Side-chain replacements in a minibinder against an Hsp90 ATPase activator homologue

The target was the Activator of Hsp90 ATPase homologue 1/2-like C-terminal domain-containing protein, and the binder was a 64-residue miniprotein.

Target sequence: MNHHASKQELVITRVFDYPVDLVWDAWTDPSLVMKWWGPAHFSSPSCKIDLREGGSYLFCMRAPESFGGQDYYSAGVYKRIVPQQRLEFTQILSDAEGNAVKPSDVGMPEDFPAVVDFVIDFISKGDQTELIIRESNWSPGPMADNAVTGMNQSLDKLAASLV

Starting binder sequence: QEDLGYGGNPVEILRRRMEEIIEEFEEKLERGEADEEVVKEFLEQLELFEKFKEDWNKSLARSR

The predicted pose of the binder on its target:
């Protein structure tokens, strides 16, 4: 019971010098997601999105080839979609078919959260977009710092992909 | 990652891979199978891993 009180919410805020429709597309068009998903030095070889409430998605990041080029998958379900304003979805560690896997099967700590809940707000500021990402169900400790760092590396790639 | 889906540090992912690479290299040394090419490849992997750590630490410092 007490470890419910130890969960925390991560908040990541970024401003992009692009209008909201471009930033929205980067999150919702599979061919665009493949340009930026994953931290620095990772690539994204595949992406599936069924963009509807109750629809599923499957994202992939690939480790550098010199380290074996292993694929790591994230899957989930869209809970709410407000076009160009908000995405709400769940996320799990998965195999290539979207089935849940144990954190240890993919080299993650045993206390890695089974489900992360995402709320992403896209706030139009004319020619710019403010993106606010909230992630729930994280355990306390360094994993929160890692999640923020990895997301910011990915978002740097997103910004570069919009040129 | 969405790490989103991985919550883990990408350096931690690659650290585990590097540990496996080290073990494989040590086994090759024990069997007398670590020729010049094997040694060169191993040293290049170590250098790349240090680069991952450097880039990660820069991003971590910026996020704080």
């Amino acid at each position: 019971m007490n470890h419910h009180a130890s969960k925390q919410e991560l908040v990541i805020t970024r401003v992009f010098d692009y209008p909201v429709d471009l930033v929205w597309d980067a999150w919702t068009d599979p061919s665009l997601v493949m340009k930026w998903w994953g931290p620095a030095h990772f690539s994204s070889p595949s992406c599936k999105i069924d963009l509807r409430e109750g629809g599923s998605y499957l994202f992939c990041m690939r480790a550098p080839e010199s380290f074996g080029g292993q694929d790591y998958y994230s899957a989930g379900v869209y809970k709410r979609i407000v076009p160009q304003q908000r995405l709400e979805f769940t996320q799990i560690l998965s195999d290539a078919e979207g089935n849940a896997v144990k954190p240890s099967d993919v080299g993650m700590p045993e206390d890695f959260p089974a489900v992360v809940d995402f709320v992403i707000d896209f706030i139009s500021k004319g020619d710019q977009t403010e993106l606010i990402i909230r992630e729930s169900n994280w355990s306390p400790g360094p994993m929160a710092d890692n999640a923020v760092t990895g997301m910011n590396q990915s978002l740097d790639k997103l910004a570069a992909s919009l040129v | 990652q969405e790490d989103l889906g991985y919550g883990g540090n990408p350096v931690e992912i690659l650290r585990r891979r590097m540990e496996e690479i080290i073990e494989e290299f040590e086994e090759k040394l024990e069997r007398g199978e670590a020729d010049e090419e094997v040694v060169k490849e191993f040293l290049e992997q170590l250098e790349l891993f240090e680069k991952f750590k450097e880039d990660w630490n820069k991003s971590l410092a910026r996020s704080r």

The structures and rankings below are all predictions, with no laboratory measurement of affinity behind them.

The site combined several target loops with one face of a helix. Target Phe67, on a loop, lay among binder residues from both helices, including Leu14, Met18, Ile21, Leu48 and Phe49. Nearby, target His41 met binder Phe52 and Asp55. The end of the binder's second helix, from Trp56 to Ser63, lay against the target helix bearing Asn146, Thr149, Gln153 and Asp156, while binder Ile13 reached target Tyr72 and Met108. Each variant was made from, and compared with, the best design up to that point, called the parent.

Variant 1. With Arg17Met in the first helix and Asp55Pro in the second, the binder ranked far lower and was set aside. Arg17 had rested against target Phe67 and hydrogen-bonded to its backbone, while Asp55 had bonded to target His41. The variant could not be placed reliably on the target. Proline cannot supply the histidine bond and may have distorted the second helix, but neither replacement was tested alone.

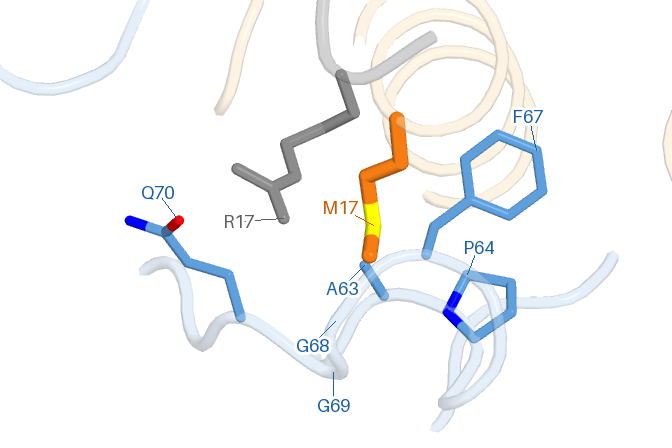
Arg17Met, overlaid on the parent's pose near target Pro64, Phe67 and Gln70, with the old side chain gray, the new one orange and target residues blue. Throughout, dashed lines are the polar contacts of just the one model drawn; the description keeps to bonds found in a majority of the models.

Variant 2. Gly7Leu and Ser59Thr together outperformed the parent in silico, and both were kept. Leu7, in the N-terminal loop, found no lasting partner. In the second helix, Thr59 gave up serine's hydrogen bond to target Gln153 but lay against both that residue and target Thr149, a fit its extra methyl group may have favored. The binder also moved, bringing its Leu48 against target His41, so the source of the gain was uncertain.

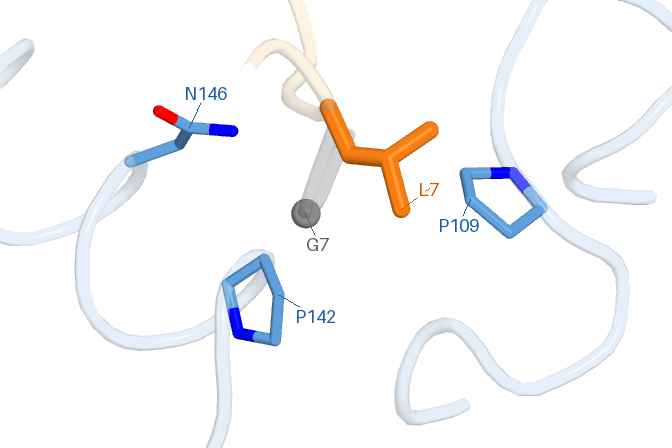
Gly7Leu near target Pro109, Pro142 and Asn146, with the old binder overlaid on the new pose.

Variant 3. Asp55Ser and Arg62Tyr, both in the second helix, ranked far lower as a pair and were dropped. The shorter Ser55 bonded to target Gln153 but no longer to target His41. Tyr62 made no persistent contact, whereas arginine had formed a salt bridge with target Asp156. This comparison alone could not show which loss mattered.

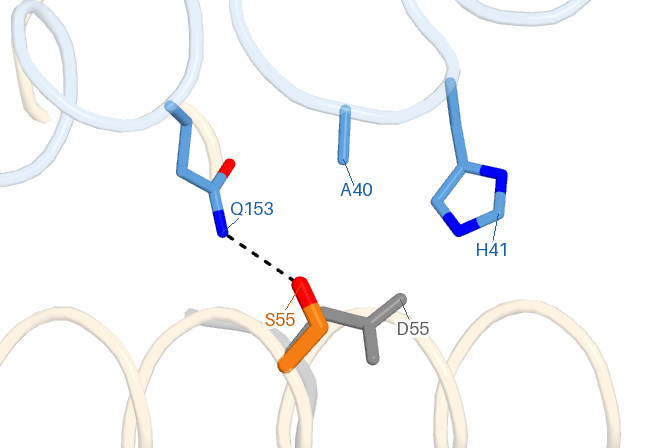
Asp55Ser beside target Ala40, His41 and Gln153.

Variant 4. Introducing Gln45Lys and Leu60Lys into the second helix left the ranking about level and the parent in place. Lys45 leaned on target Ser66 without glutamine's hydrogen bond to its backbone, and Lys60, like the leucine, only grazed target Thr149. Both positions seemed to accept a flexible, charged side chain.

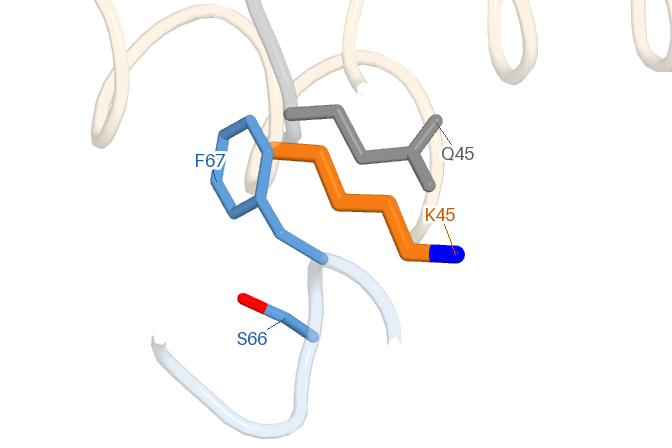
Gln45Lys beside target Ser66 and Phe67.

Variant 5. The combination of Asn9Val and Arg62Thr underperformed in silico and was not kept. In the binder's loop, Val9 retained asparagine's contact with target Met108 and added target Phe112, both reasonable neighbors for a nonpolar group. Thr62 lost the salt bridge to target Asp156. Either replacement, or the accompanying movement of the binder, could have been responsible.

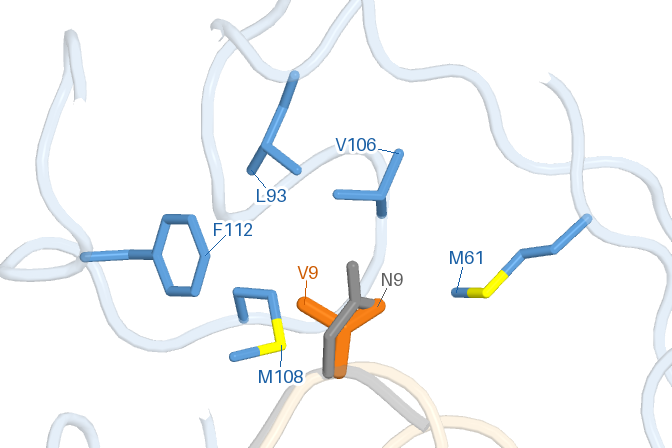
Asn9Val with target Leu93, Val106, Met108 and Phe112.

Variant 6. Gly8Pro with Phe52Asn ranked far below the parent, which was retained. Gly8, in the loop, had brushed target Met108 and Asn146, and Phe52, in the second helix, had rested on target His41. No dependable model of the new complex emerged. Proline may have restricted the loop, or polar asparagine may have been a poor substitute for a hydrophobic surface against the histidine ring.

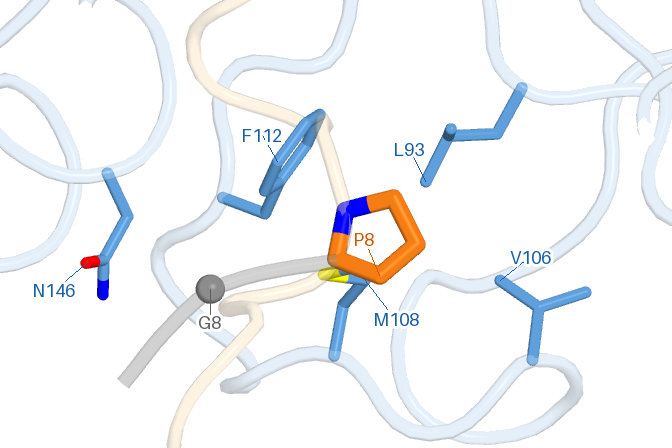
Gly8Pro, overlaid on the parent's pose near target Met108, Phe112 and Asn146.

Variant 7. Two first-helix replacements, Glu12His and Ile13Leu, lowered the ranking and were discarded. Glu12 had lacked a regular partner, whereas His12 bonded to the backbone of target Gly107 and touched target Pro109. Leu13 kept isoleucine's contact with target Tyr72 and added target Gly107 and Met108. These gains did not explain the result, and showed that a broader interface need not rank higher.

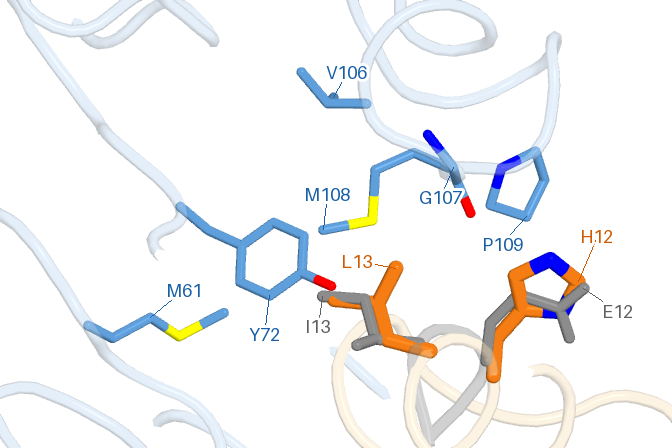
Ile13Leu and Glu12His with target Tyr72, Gly107, Met108 and Pro109.

Variant 8. Phe52Ile, made alone, ranked higher and became part of the parent. Isoleucine lay against target His41, as phenylalanine had, while the binder settled into a different position. The gain belonged to this replacement, although the unchanged partner did not reveal why. A smaller side chain that remained hydrophobic may have let the second helix sit more comfortably against the target loop.

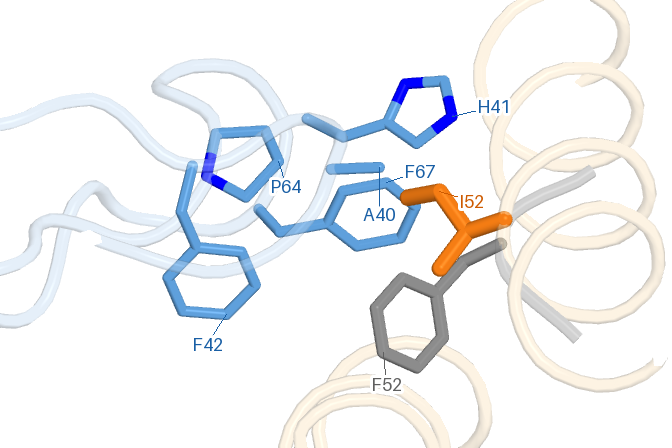
Phe52Ile with target His41, Phe42, Pro64 and Phe67.

Variant 9. The single replacement Asp55Tyr underperformed the new parent in silico and was rejected. Aspartate had hydrogen-bonded to target His41 and, through its backbone, to target Gln153. Tyrosine instead lay against target Ala40 and Gln153 and bonded to target Asp156. These contacts apparently did not make up for removing a carboxylate, a good hydrogen-bond acceptor, from beside the histidine.

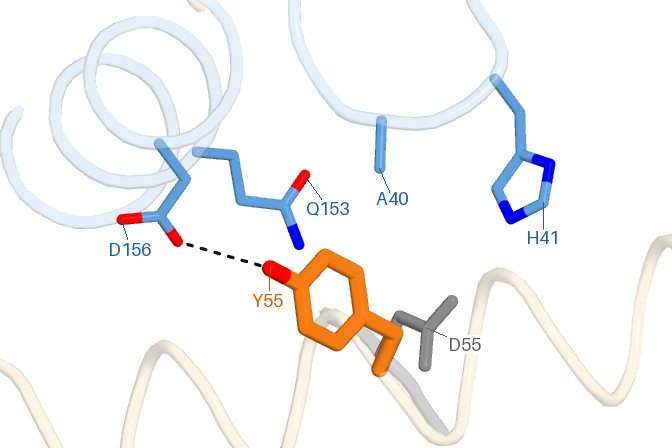
Asp55Tyr with target Ala40, His41, Gln153 and Asp156.

Variant 10. Tyr6Ser made no appreciable difference to the ranking and was not adopted. Tyrosine at this loop position had held no consistent contact, and serine only skimmed target Met108 and Phe112. The aromatic ring therefore appeared to contribute little in this parent.

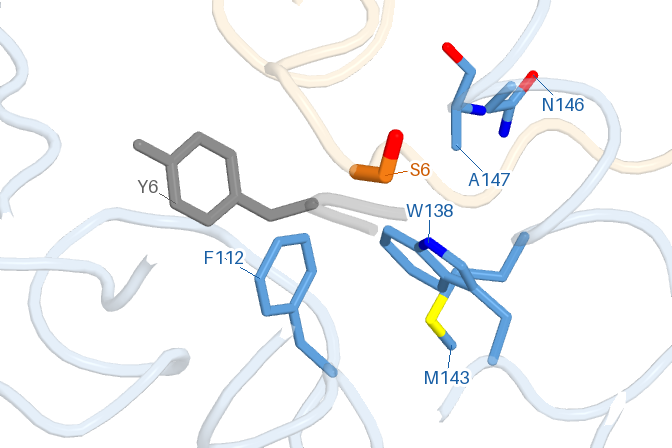
Tyr6Ser near target Phe112, Trp138 and Met143, with the old binder overlaid on the new pose.

Variant 11. A binder carrying Gly8Ile and Asp55Glu ranked alongside the parent and did not replace it. Where Gly8 had grazed target Met108, Ile8 settled against target Met108, Phe112 and Asn146. Glu55 lost the backbone bond to target Gln153 but preserved the hydrogen bond to target His41. Unlike proline, serine and tyrosine, glutamate kept a carboxylate here, which suggested that this group mattered, although opposing effects of the two replacements could not be excluded.

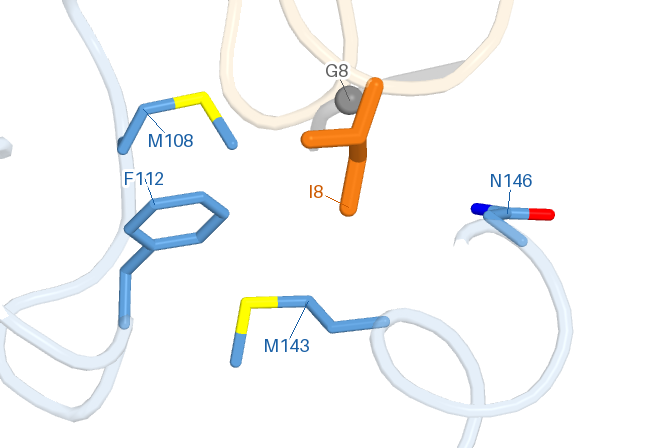
Gly8Ile with target Met108, Phe112, Met143 and Asn146.

Variant 12. After Tyr6Val, the ranking was essentially unchanged, so tyrosine stayed. Valine reached target Leu93, giving the previously unengaged loop position a hydrophobic partner. Since an aromatic, a small polar and a branched nonpolar residue all fared alike, position 6 seemed undemanding.

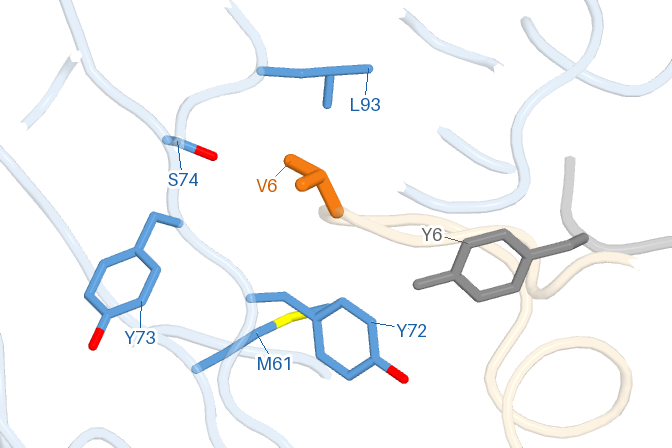
Tyr6Val near target Met61, Tyr72 and Leu93, with the old binder overlaid on the new pose.

Variant 13. The charge reversal Arg62Glu roughly matched the parent and was not carried forward. Arginine had paired with target Asp156 but also sat near the positively charged target Arg14, and glutamate engaged neither. Attraction and repulsion may have nearly cancelled. The salt bridge thus looked dispensable, casting suspicion on Asp55Ser and Asn9Val in variants 3 and 5 without proving either responsible.

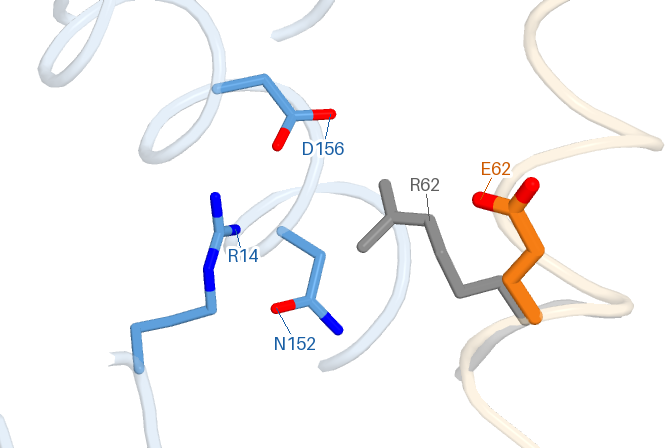
Arg62Glu with target Arg14, Asn152 and Asp156.

Variant 14. Trp56Leu and Ser63Thr, toward the end of the second helix, ranked lower, and neither was retained. Tryptophan had spread across target Asn146, Thr149, Gly150 and Gln153, whereas leucine made only glancing contact with that helix. Thr63 lost serine's hydrogen bond to target Asn152, and binder Thr59 drew away from target Thr149 and Asn152. Together, the replacements appeared to loosen the fit between the helices.

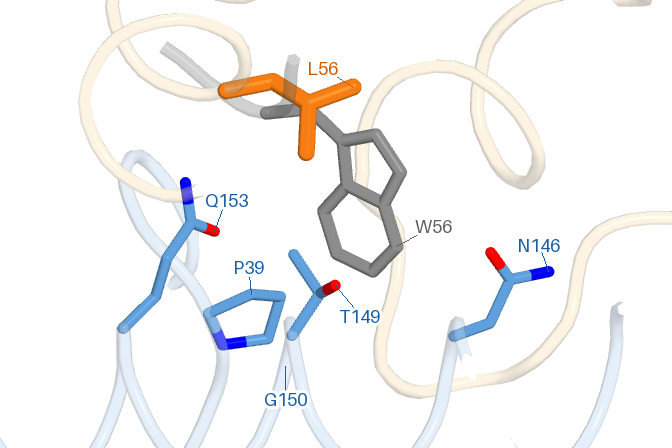
Trp56Leu with target Asn146, Thr149, Gly150 and Gln153.

Variant 15. Trp56Phe performed on a par with the parent in silico, and tryptophan remained. Phenylalanine kept the contacts with target Asn146 and Thr149, though not those with target Gly150 and Gln153. Elsewhere, binder Tyr6 and Ile13 reached target Leu93 and Phe42, respectively. A flat aromatic ring may cover this helix face better than leucine does, but leucine had been tested only alongside Ser63Thr.

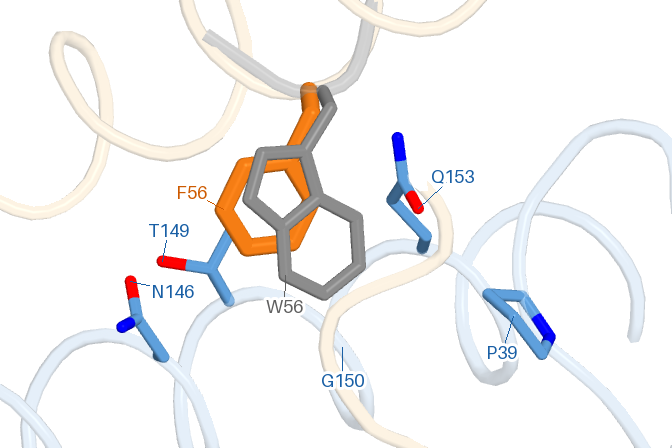
Trp56Phe with target Asn146, Thr149, Gly150 and Gln153.

Variant 16. Leu7Pro was about neutral, leaving the parent as it stood. Leucine had made faint contacts with several target residues, including Met108 and Phe112, and proline merely brushed target Pro109. The leucine side chain seemed unnecessary in this parent's loop, which hinted that Ser59Thr, or simply replacing a flexible glycine, had helped in variant 2.

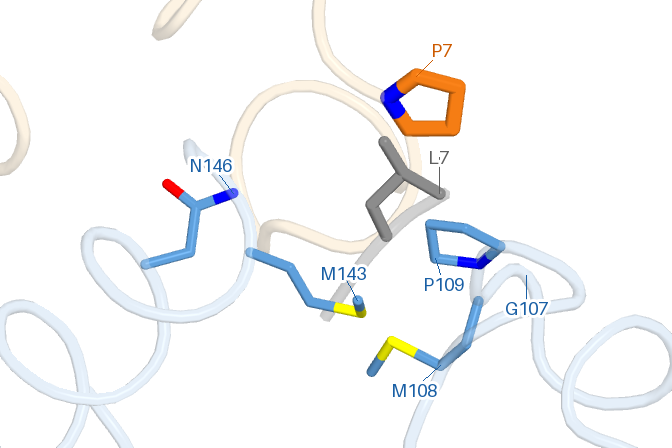
Leu7Pro near target Gly107, Met108 and Pro109.

Variant 17. With Gln1Ser and Arg17Pro, the binder outperformed the parent in silico and took its place. Neither glutamine nor serine at the N-terminus held a contact, while Pro17 lay against target Phe67 as arginine had. The binder repositioned so that its Leu7 met target Tyr72, its Ile13 met target Phe42, and its Asn9 hydrogen-bonded to target Asn146. Proline usually disrupts helices, but here it may have adjusted the first helix favorably. Its effect was not separated from that of Ser1.

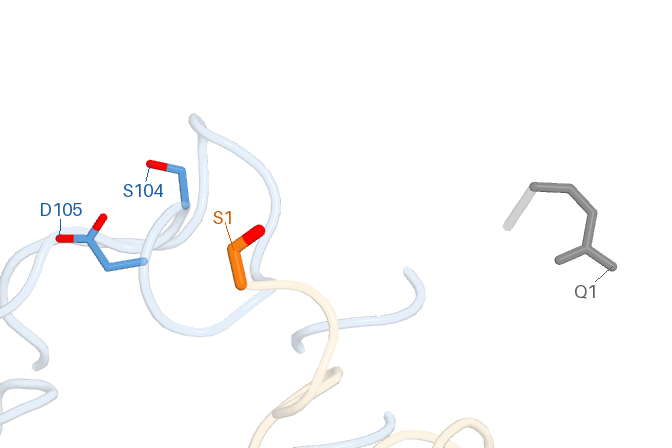
Gln1Ser near target Ser104 and Asp105, with the old binder overlaid on the new pose.

Variant 18. Gln45Trp, in the second helix, ranked far lower and was discarded. Tryptophan preserved the hydrogen bond to the backbone of target Ser66 and added packing against target Ser66 and Phe67. However, the binder moved, separating its Leu7, Asn9 and Pro10 from target Tyr72, Asn146 and Pro39, respectively. Because flexible lysine had been tolerated here in an earlier parent, the rigid bulk of the indole was a plausible cause.

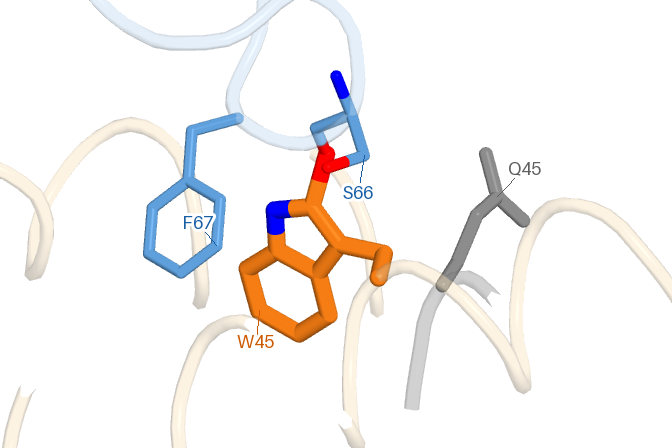
Gln45Trp beside target Ser66 and Phe67.

The best design overall was variant 17, which carried Gln1Ser, Gly7Leu, Arg17Pro, Phe52Ile and Ser59Thr. It ranked far higher than the starting binder, and its interface was predicted with confidence.

Final binder sequence: SEDLGYLGNPVEILRRPMEEIIEEFEEKLERGEADEEVVKEFLEQLELFEKIKEDWNKTLARSR

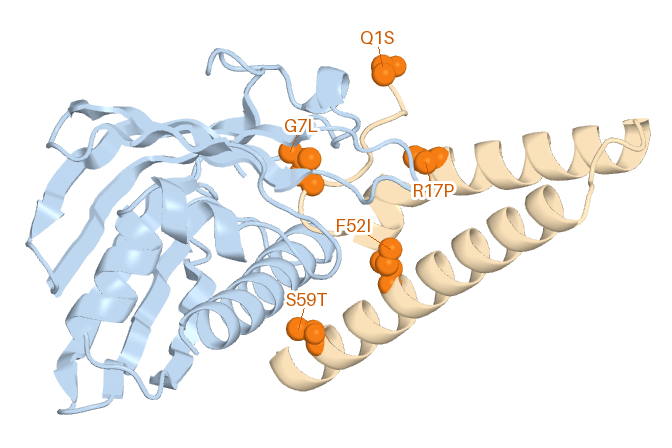
The final complex, with the target pale blue, the binder pale orange and the side chains that differ from the start shown as orange spheres.

Taken together, the predictions favored a binder that surrounded target Phe67 with nonpolar side chains, here Leu14, Pro17, Met18, Ile21, Leu48 and Phe49, although only position 17 among these was varied. Binder Leu7, Pro10 and Ile13 extended that surface toward target Tyr72 and Phe42, and binder Asn9 supplied a hydrogen bond to target Asn146. At target His41, the predictions preferred isoleucine to phenylalanine at binder position 52, with a carboxylate at position 55. Along the target helix, they favored an aromatic ring at binder position 56 and, less certainly, threonine at 59.

Binder positions 6, 7, 60 and 62 tolerated at least some change, and added contacts alone did not ensure a higher rank. The predictions argued most directly against tryptophan at position 45 and against trading the carboxylate at 55 for tyrosine. Proline at 8 or 55, serine at 55, asparagine at 52 and leucine at 56 were also suspect, though each was seen only in combination with another replacement.